# Side-chain substitutions in a nanobody against nitrogen regulatory protein P-II

Target, nitrogen regulatory protein P-II: MNEEPNVLITAFIKPNMEGHVVKALHDLPEFPGFTIDRIRGQGRGRGAGGQFHATEYNFSYQEHLQMQIVCREAISGEICSRIARAAWTGSKGDGIIFTQVVKNFLRIRTDGKQGGAPE

Starting nanobody, numbered sequentially along the chain: QVQLQESGGGLVEAGGSLRLSCLGSGLFNSLNFDGWFRQAPGKEREFVASISRSGRDTNYADSVKGRFTISRDNAKNTVYLQMSSLKPEDTAVYYCAGMKLFSPAVWGQGTQVTVSS

The predicted pose of the binder on its target:
């Protein structure tokens, strides 16, 4: 059995785009699964003329959703494209997507002797 | 490099129709998806519609659903926005945009659409 590289896709998207992104992922021929976490942060646009202001509300964060998907590298491009298009509003704070190589992968309900493909 | 050039804007009466075209050049076929945005005076740029590279998947802003249709002809490197039942509120500069993953978006220069009452 040939082992394919696995990747972790991480996307930070606007919370109001969650439904669009989830629908786009369900429309895939093979649904990859995902996990979601709510996060807060300040984007790079806080520089000169940004919204960060030194007053009592210096803790004004923007909420985003962090979505994570582990998948085979061969399908990761299509997954990233669907997320990016579904989350696209053209405005500041649309978010980011990045990928990382997954060195080892284990499905917990397997016998655990050898790693396998995600799914 | 990818360059995008819009055309088809103009003055039209309310209830009328226009078709906008976005001609891509250079590495246009490397884009993953394309879309239309618009910006009215004094307002932020807003999403209008998007289309996948295959042309099979589309999204629309609620304000234009049922009135606007995005489409593409990949043989001509062109993305279209068919606008029908136009309203004065649709008056804006319309921008074509394209996205290649992990690269900055590519924007056209915009075309003015003015809808008179």
């Amino acid at each position: 059995m040939n082992e394919e590289p696995n990747v972790l896709i991480t996307a930070f998207i606007k919370p109001n785009m969650e439904g669009h992104v989830v629908k786009a992922l369900h429309d895939l021929p093979e649904f990859p699964g995902f996990t979601i976490d709510r996060i807060r942060g300040q984007g790079r646009g806080r520089g000169a003329g940004g919204q960060f202001h030194a007053t009592e509300y210096n803790f004004s964060y923007q909420e985003h959703l962090q979505m994570q998907i582990v998948c085979r590298e061969a399908i990761s491009g299509e997954i990233c494209s669907r997320i990016a298009r579904a989350a696209w509003t053209g405005s500041k704070g649309d978010g980011i997507i990045f990928t990382q190589v997954v060195k080892n992968f284990l499905r917990i309900r397997t016998d655990g002797k050898q790693g396998g493909a995600p799914e | 490099q990818v360059q995008l050039q819009e055309s088809g804007g103009g003055l039209v009466e309310a209830g009328g129709s226009l078709r906008l075209s976005c001609l891509g050049s250079g590495l246009f076929n490397s884009l993953n998806f394309d879309g239309w945005f618009r910006q009215a005076p004094g307002k932020e740029r807003e999403f209008v519609a998007s289309i996948s590279r295959s042309g099979r998947d589309t999204n629309y802003a609620d304000s234009v659903k049922g009135r606007f249709t995005i489409s593409r002809d990949n043989a001509k490197n062109t993305v279209y926005l068919q606008m029908s039942s136009l309203k004065p509120e649709d008056t804006a500069v319309y921008y074509c945009a394209g996205m290649k993953l992990f690269s900055p978006a590519v924007w056209g220069q915009g075309t003015q659409v003015t809808v008179s009452s």

All structures and effects of substitutions described here were predicted by computation, not measured.

1. The first candidate combined Gly35→Ala in CDR1 with Phe102→Trp in CDR3, and the modelled interface improved. Gly35 had only grazed the target's Trp88, whereas the alanine methyl group rested against it. Phe102 had lightly brushed target residues Cys80, Ile97, Phe98 and Thr99, and the larger tryptophan settled against Cys80, Ile97 and Thr99. The binder's Ala105 and Trp107 also gained contact with Trp88. Either substitution may have helped by filling space, and both were carried forward.

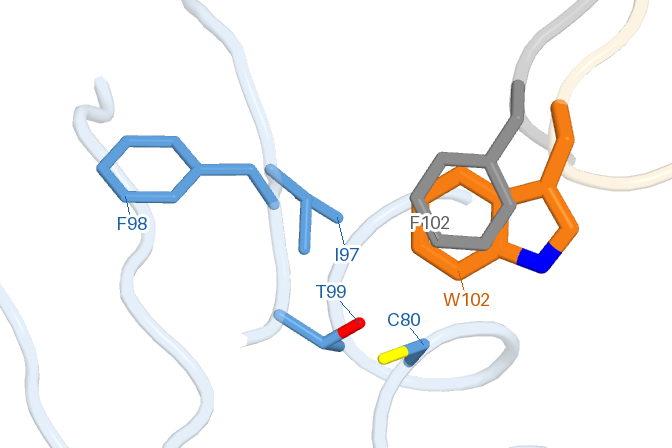
Phe102→Trp beside target Cys80, Ile97, Phe98 and Thr99, with the old side chain in gray, the new one in orange and target residues in blue. Throughout, dashed lines are the polar contacts of just the one model drawn; a bond that most other predictions lack is treated as absent in the text.

2. Ser50→Glu in CDR2 was strongly disfavored relative to the best design so far. Serine had lain against the target's helical Arg85, but with glutamate the nanobody could not be placed reliably. An acid beside arginine looks attractive, yet there may have been too little room for the longer side chain.

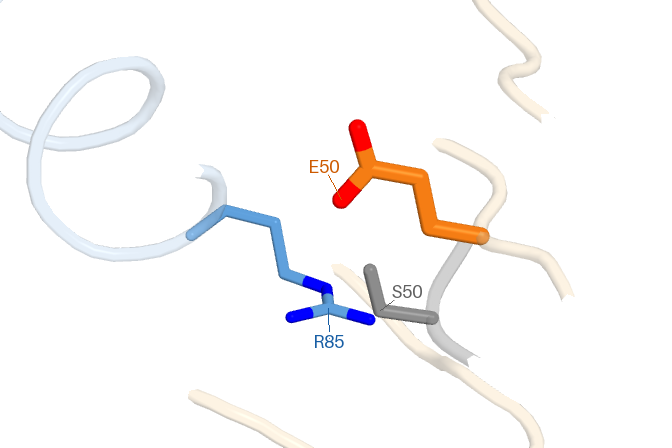
Ser50→Glu beside target Arg85.

3. With Asn32→Ser in CDR1 and Leu101→Asn in CDR3, predicted affinity was much lower. Asn32 had only skimmed the target's Ser81, while Leu101 had packed against Cys80 and Ser81. The new complex was too uncertain to interpret. Loss of the nonpolar leucine contact is a plausible cause, although the substitutions were not tested separately.

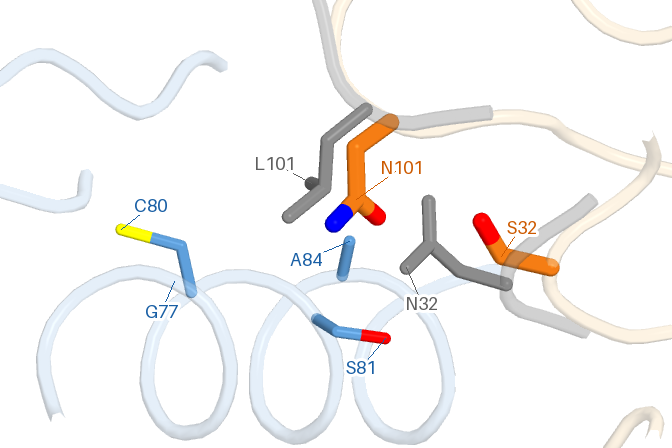
Leu101→Asn and Asn32→Ser with target Gly77, Cys80, Ser81 and Ala84.

4. Phe33→Leu in CDR1 had a large negative predicted effect. The phenyl ring had spanned the target's Ala84, Arg85 and Trp88, and no dependable binding arrangement emerged without it. Leucine is also hydrophobic, so the size or flat shape of the ring probably mattered.

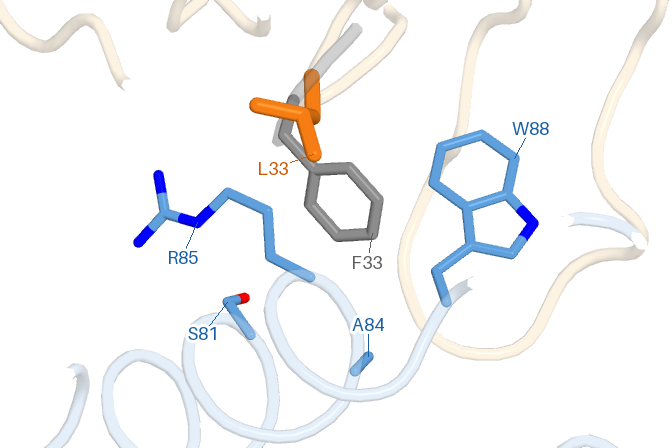
Phe33→Leu with target Ser81, Ala84, Arg85 and Trp88.

5. On making Asp57→Tyr in CDR2, the modelled interface deteriorated sharply. Aspartate had formed a salt bridge with the target's Arg85, despite lying near the like-charged target residue Asp27. The tyrosine variant had no trustworthy placement, suggesting that the salt bridge was worth more than any relief from repulsion.

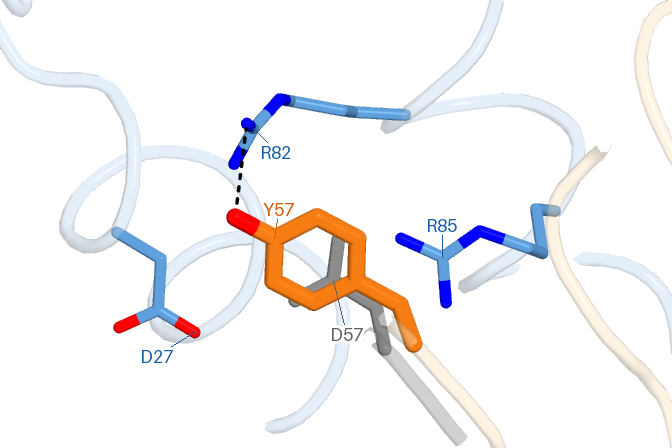
Asp57→Tyr with target Asp27, Arg82 and Arg85.

6. Ser52→Glu in CDR2 left predicted affinity essentially unchanged. Serine had rested against the target's Arg85, whereas glutamate hardly reached it and formed no salt bridge. Elsewhere, the binder's Trp107 gained contact with target Gly90, perhaps offsetting the loss. The substitution was not kept.

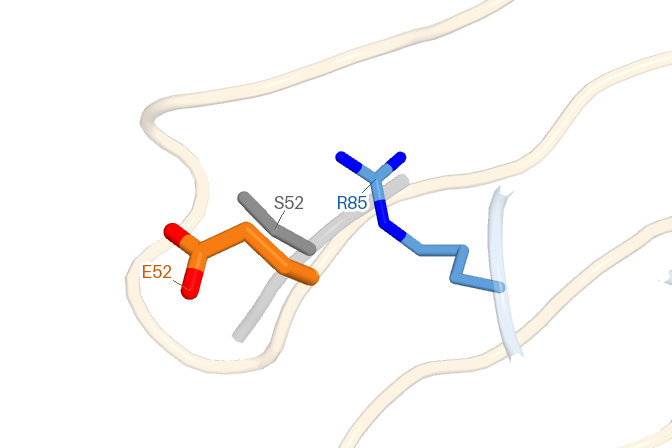
Ser52→Glu beside target Arg85.

7. The pairing of Ser52→Leu with Leu101→His was heavily disfavored by the calculation. The original residues had contacted the target helix, Ser52 at Arg85 and Leu101 at Cys80 and Ser81. Their replacements could not be located with confidence. Added bulk at 52, a polar ring at 101, or both could have been responsible.

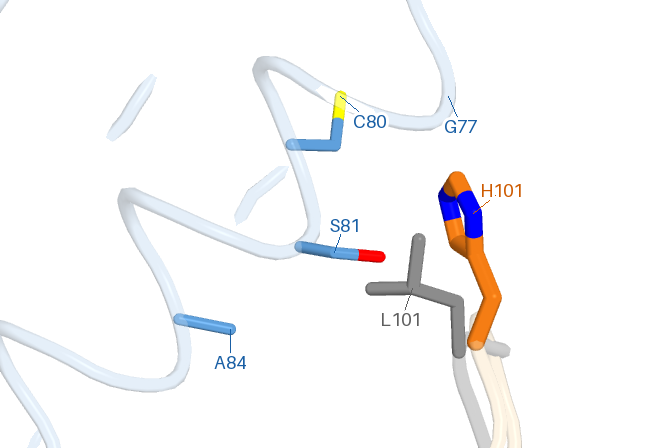
Leu101→His with target Gly77, Cys80, Ser81 and Ala84.

8. Ser50→Ile and Thr58→Tyr, both in CDR2, gave far lower predicted affinity. Ser50 had sat closely against the target's Arg85, with Thr58 at the fringe of that residue. No reliable complex was obtained. Both replacements are larger, so crowding around the arginine is a reasonable guess, though neither can be singled out.

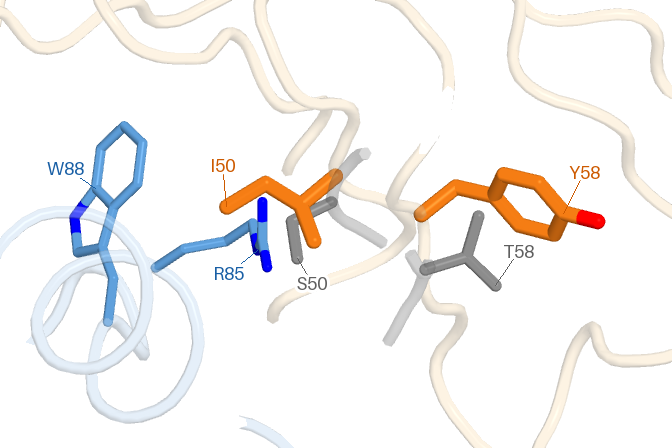
Ser50→Ile and Thr58→Tyr with target Arg85 and Trp88.

9. The predicted effect of Leu101→Ile was negative. Leucine had leaned on both Cys80 and Ser81 of the target, while isoleucine retained only the packing against Cys80. These side chains are isomers, and moving the branch closer to the backbone apparently made a poorer fit to the helix.

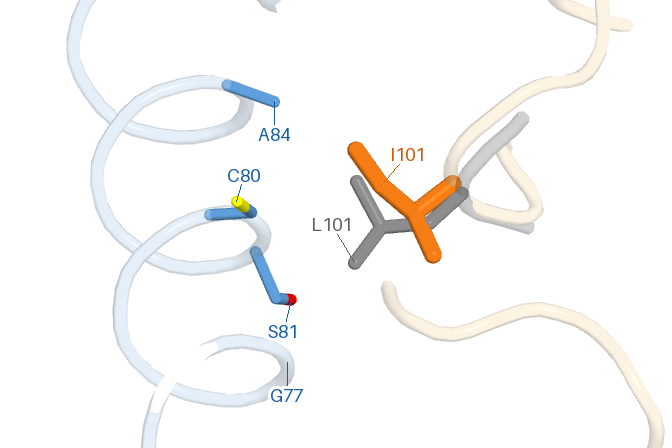
Leu101→Ile with target Gly77, Cys80, Ser81 and Ala84.

10. When Ser52→Thr was combined with Leu101→Glu, the modelled interface deteriorated greatly. The contacts of Ser52 with target Arg85 and of Leu101 with target Cys80 and Ser81 gave way to an unresolved arrangement. Burying a charge in place of leucine is usually costly and could explain this, but the threonine may have contributed.

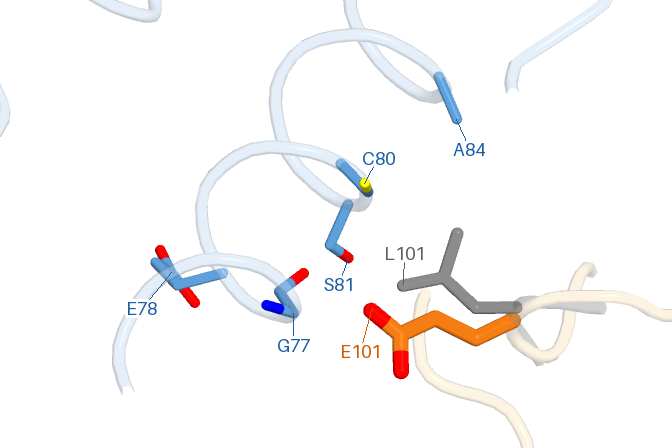
Leu101→Glu with target Gly77, Glu78, Cys80, Ser81 and Ala84.

11. Trp102→His in CDR3 was strongly disfavored. Tryptophan had covered the target's Cys80, Ile97 and Thr99, where helix and strand lie together, and the histidine candidate found no convincing position. The smaller, more polar ring probably could not cover this largely nonpolar patch.

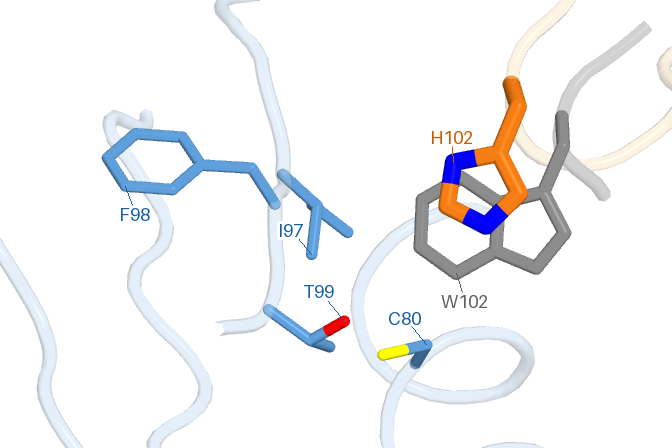
Trp102→His with target Cys80, Ile97, Phe98 and Thr99.

12. With Asn32→Lys in CDR1, predicted affinity was lower. Asparagine and lysine each made only marginal contact with the target's Ser81, so the contacts do not explain the decline. Candidate 1 remained the best design so far.

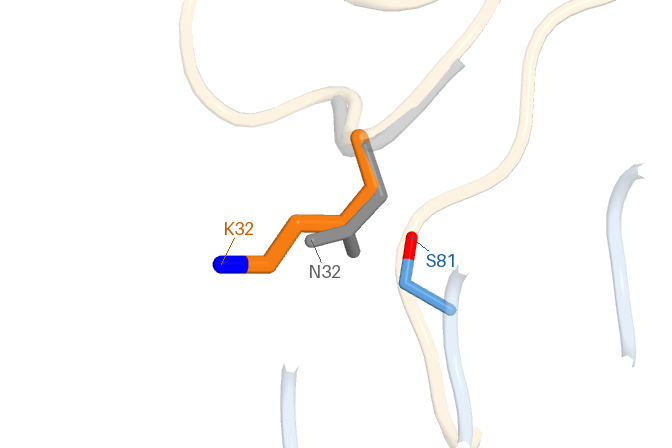
Asn32→Lys beside target Ser81.

13. Asn59→Gly in CDR2 was favored by the calculation. Asparagine had brushed the target's Arg85 and Ala86, and glycine kept only a faint contact with Arg85. The gain appeared nearby, where the binder's Ser50 now formed a hydrogen bond to Arg85. Removing a side chain may have let this region settle more closely around the arginine. This candidate became the best design so far.

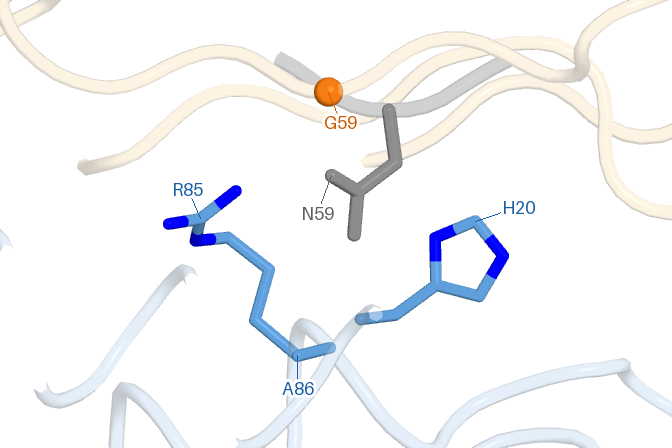
Asn59→Gly with target His20, Arg85 and Ala86.

14. Together, Ile51→Val and Ser52→Gly in CDR2 had a positive predicted effect. In the best design so far, both positions only grazed the target's Arg85, and that remained true afterward. The binder's Asp57, however, gained packing against target Arg82 and Arg85 and recovered the Arg85 salt bridge seen earlier. Smaller residues may have allowed the loop to bring the aspartate closer. Their separate contributions are unknown, and both were carried forward.

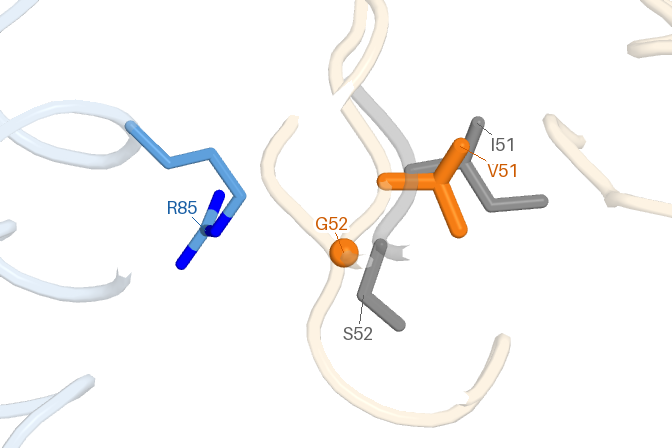
Ile51→Val and Ser52→Gly beside target Arg85.

15. Ser50→Thr made predicted affinity much lower. Threonine still lay against the target's Arg85 but, despite having a hydroxyl group, lost the hydrogen bond. The binder's Phe47 also lost its packing against target Thr89. Binder Asp57 no longer packed against Arg82 and Arg85, and it came near the like-charged target Glu78. One extra methyl group seems to have been enough to shift the surrounding interface.

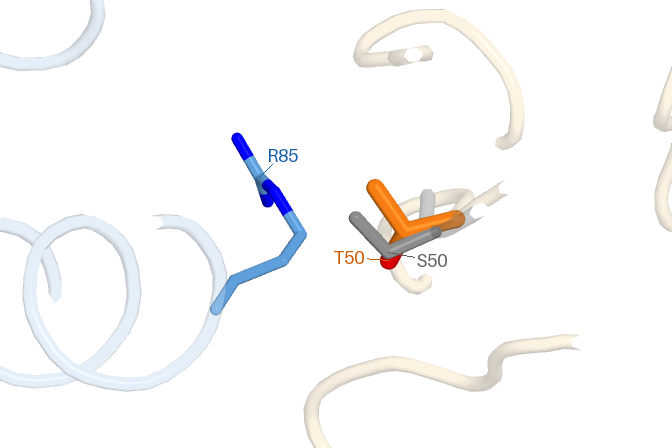
Ser50→Thr beside target Arg85.

16. After Met99→Val in CDR3, the modelled interface improved. Both side chains packed against the target's Trp88, so the contacts offer no clear reason. Valine is less flexible and may give up less freedom on binding. The substitution joined the best design so far.

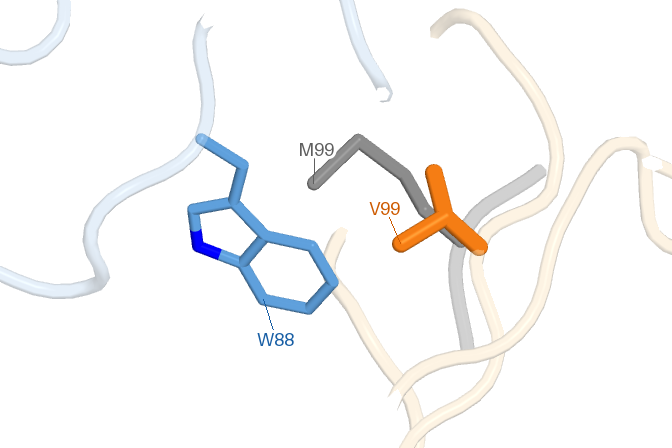
Met99→Val beside target Trp88.

17. The charge reversal Asp57→Arg had a strongly negative predicted effect. Aspartate had nestled against the target's Arg82 and Arg85, with a salt bridge to the latter. Arginine instead contacted target Asp27 and formed a salt bridge there, while placing positive charge near both target arginines. The new ion pair apparently could not compensate for that repulsion and the lost contacts.

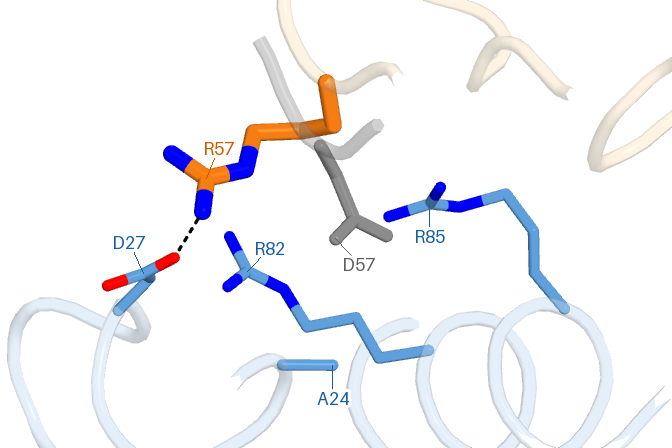
Asp57→Arg with target Ala24, Asp27, Arg82 and Arg85.

18. Phe33→Ser in CDR1 was disfavored by a wide margin. Without the ring that had covered the target's Ala84, Arg85 and Trp88, the nanobody's placement became uncertain. As with leucine at this position, the result suggests a need for a broad aromatic surface.

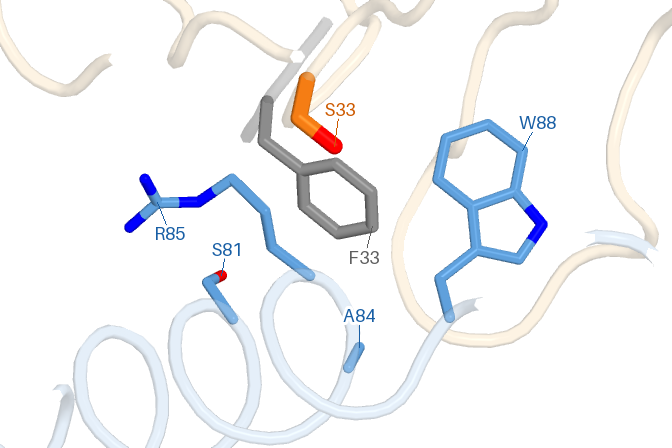
Phe33→Ser with target Ser81, Ala84, Arg85 and Trp88.

19. With Ala35→Arg in CDR1, the modelled interface deteriorated severely. Alanine had fitted against the target's Trp88, whereas arginine yielded no credible complex. A space suited to a methyl group probably could not hold a long, charged side chain.

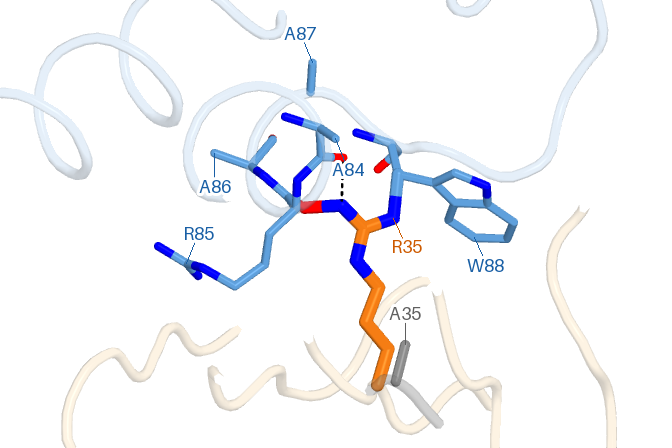
Ala35→Arg with target Ala84, Arg85, Ala86, Ala87 and Trp88.

The best design overall was candidate 16, carrying Gly35→Ala, Ile51→Val, Ser52→Gly, Asn59→Gly, Met99→Val and Phe102→Trp. Its predicted affinity was far higher than that of the starting nanobody, and its interface was modelled with moderate confidence.

Final sequence: QVQLQESGGGLVEAGGSLRLSCLGSGLFNSLNFDAWFRQAPGKEREFVASVGRSGRDTGYADSVKGRFTISRDNAKNTVYLQMSSLKPEDTAVYYCAGVKLWSPAVWGQGTQVTVSS

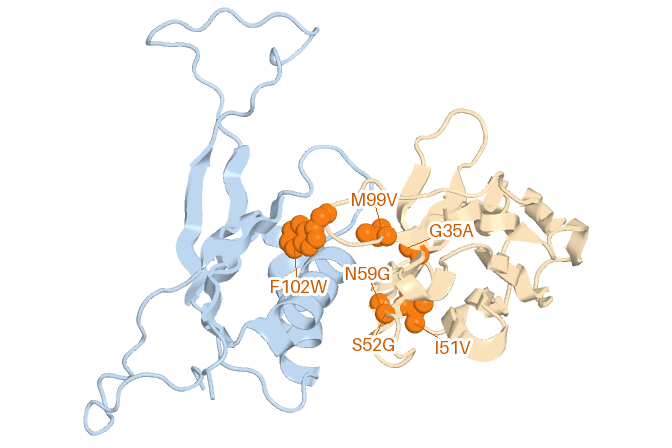
The final complex, with the target in pale blue, the binder in pale orange and side chains that differ from the start as orange spheres.

Against this target, the predictions favored a nonpolar surround for Trp88, supplied by the binder's Phe33, Ala35, Phe37, Ala97, Val99, Ala105 and Trp107, with Phe37 and Phe47 covering the neighboring target Thr89. Within that group they preferred an aromatic ring at 33, a small side chain at 35 and valine over methionine at 99. Near target Cys80 and Ile97, they favored leucine at binder position 101 and a large aromatic residue at 102.

Around target Arg85, the calculation favored a hydrogen-bonding serine at binder position 50 and a negatively charged aspartate at 57. Glycine at 59 and the Val51 and Gly52 pair appeared to support those contacts indirectly. The changes to avoid, by these predictions, were enlarging Ser50, removing or reversing the charge at 57, shrinking the aromatic side chains at 33 or 102, and introducing long basic residues at 32 or 35. Polar residues at 101 were also disfavored, though they were tried only alongside other substitutions. Even Ser50→Thr and Leu101→Ile lowered predicted affinity, suggesting that these positions need a particular shape as well as suitable chemistry.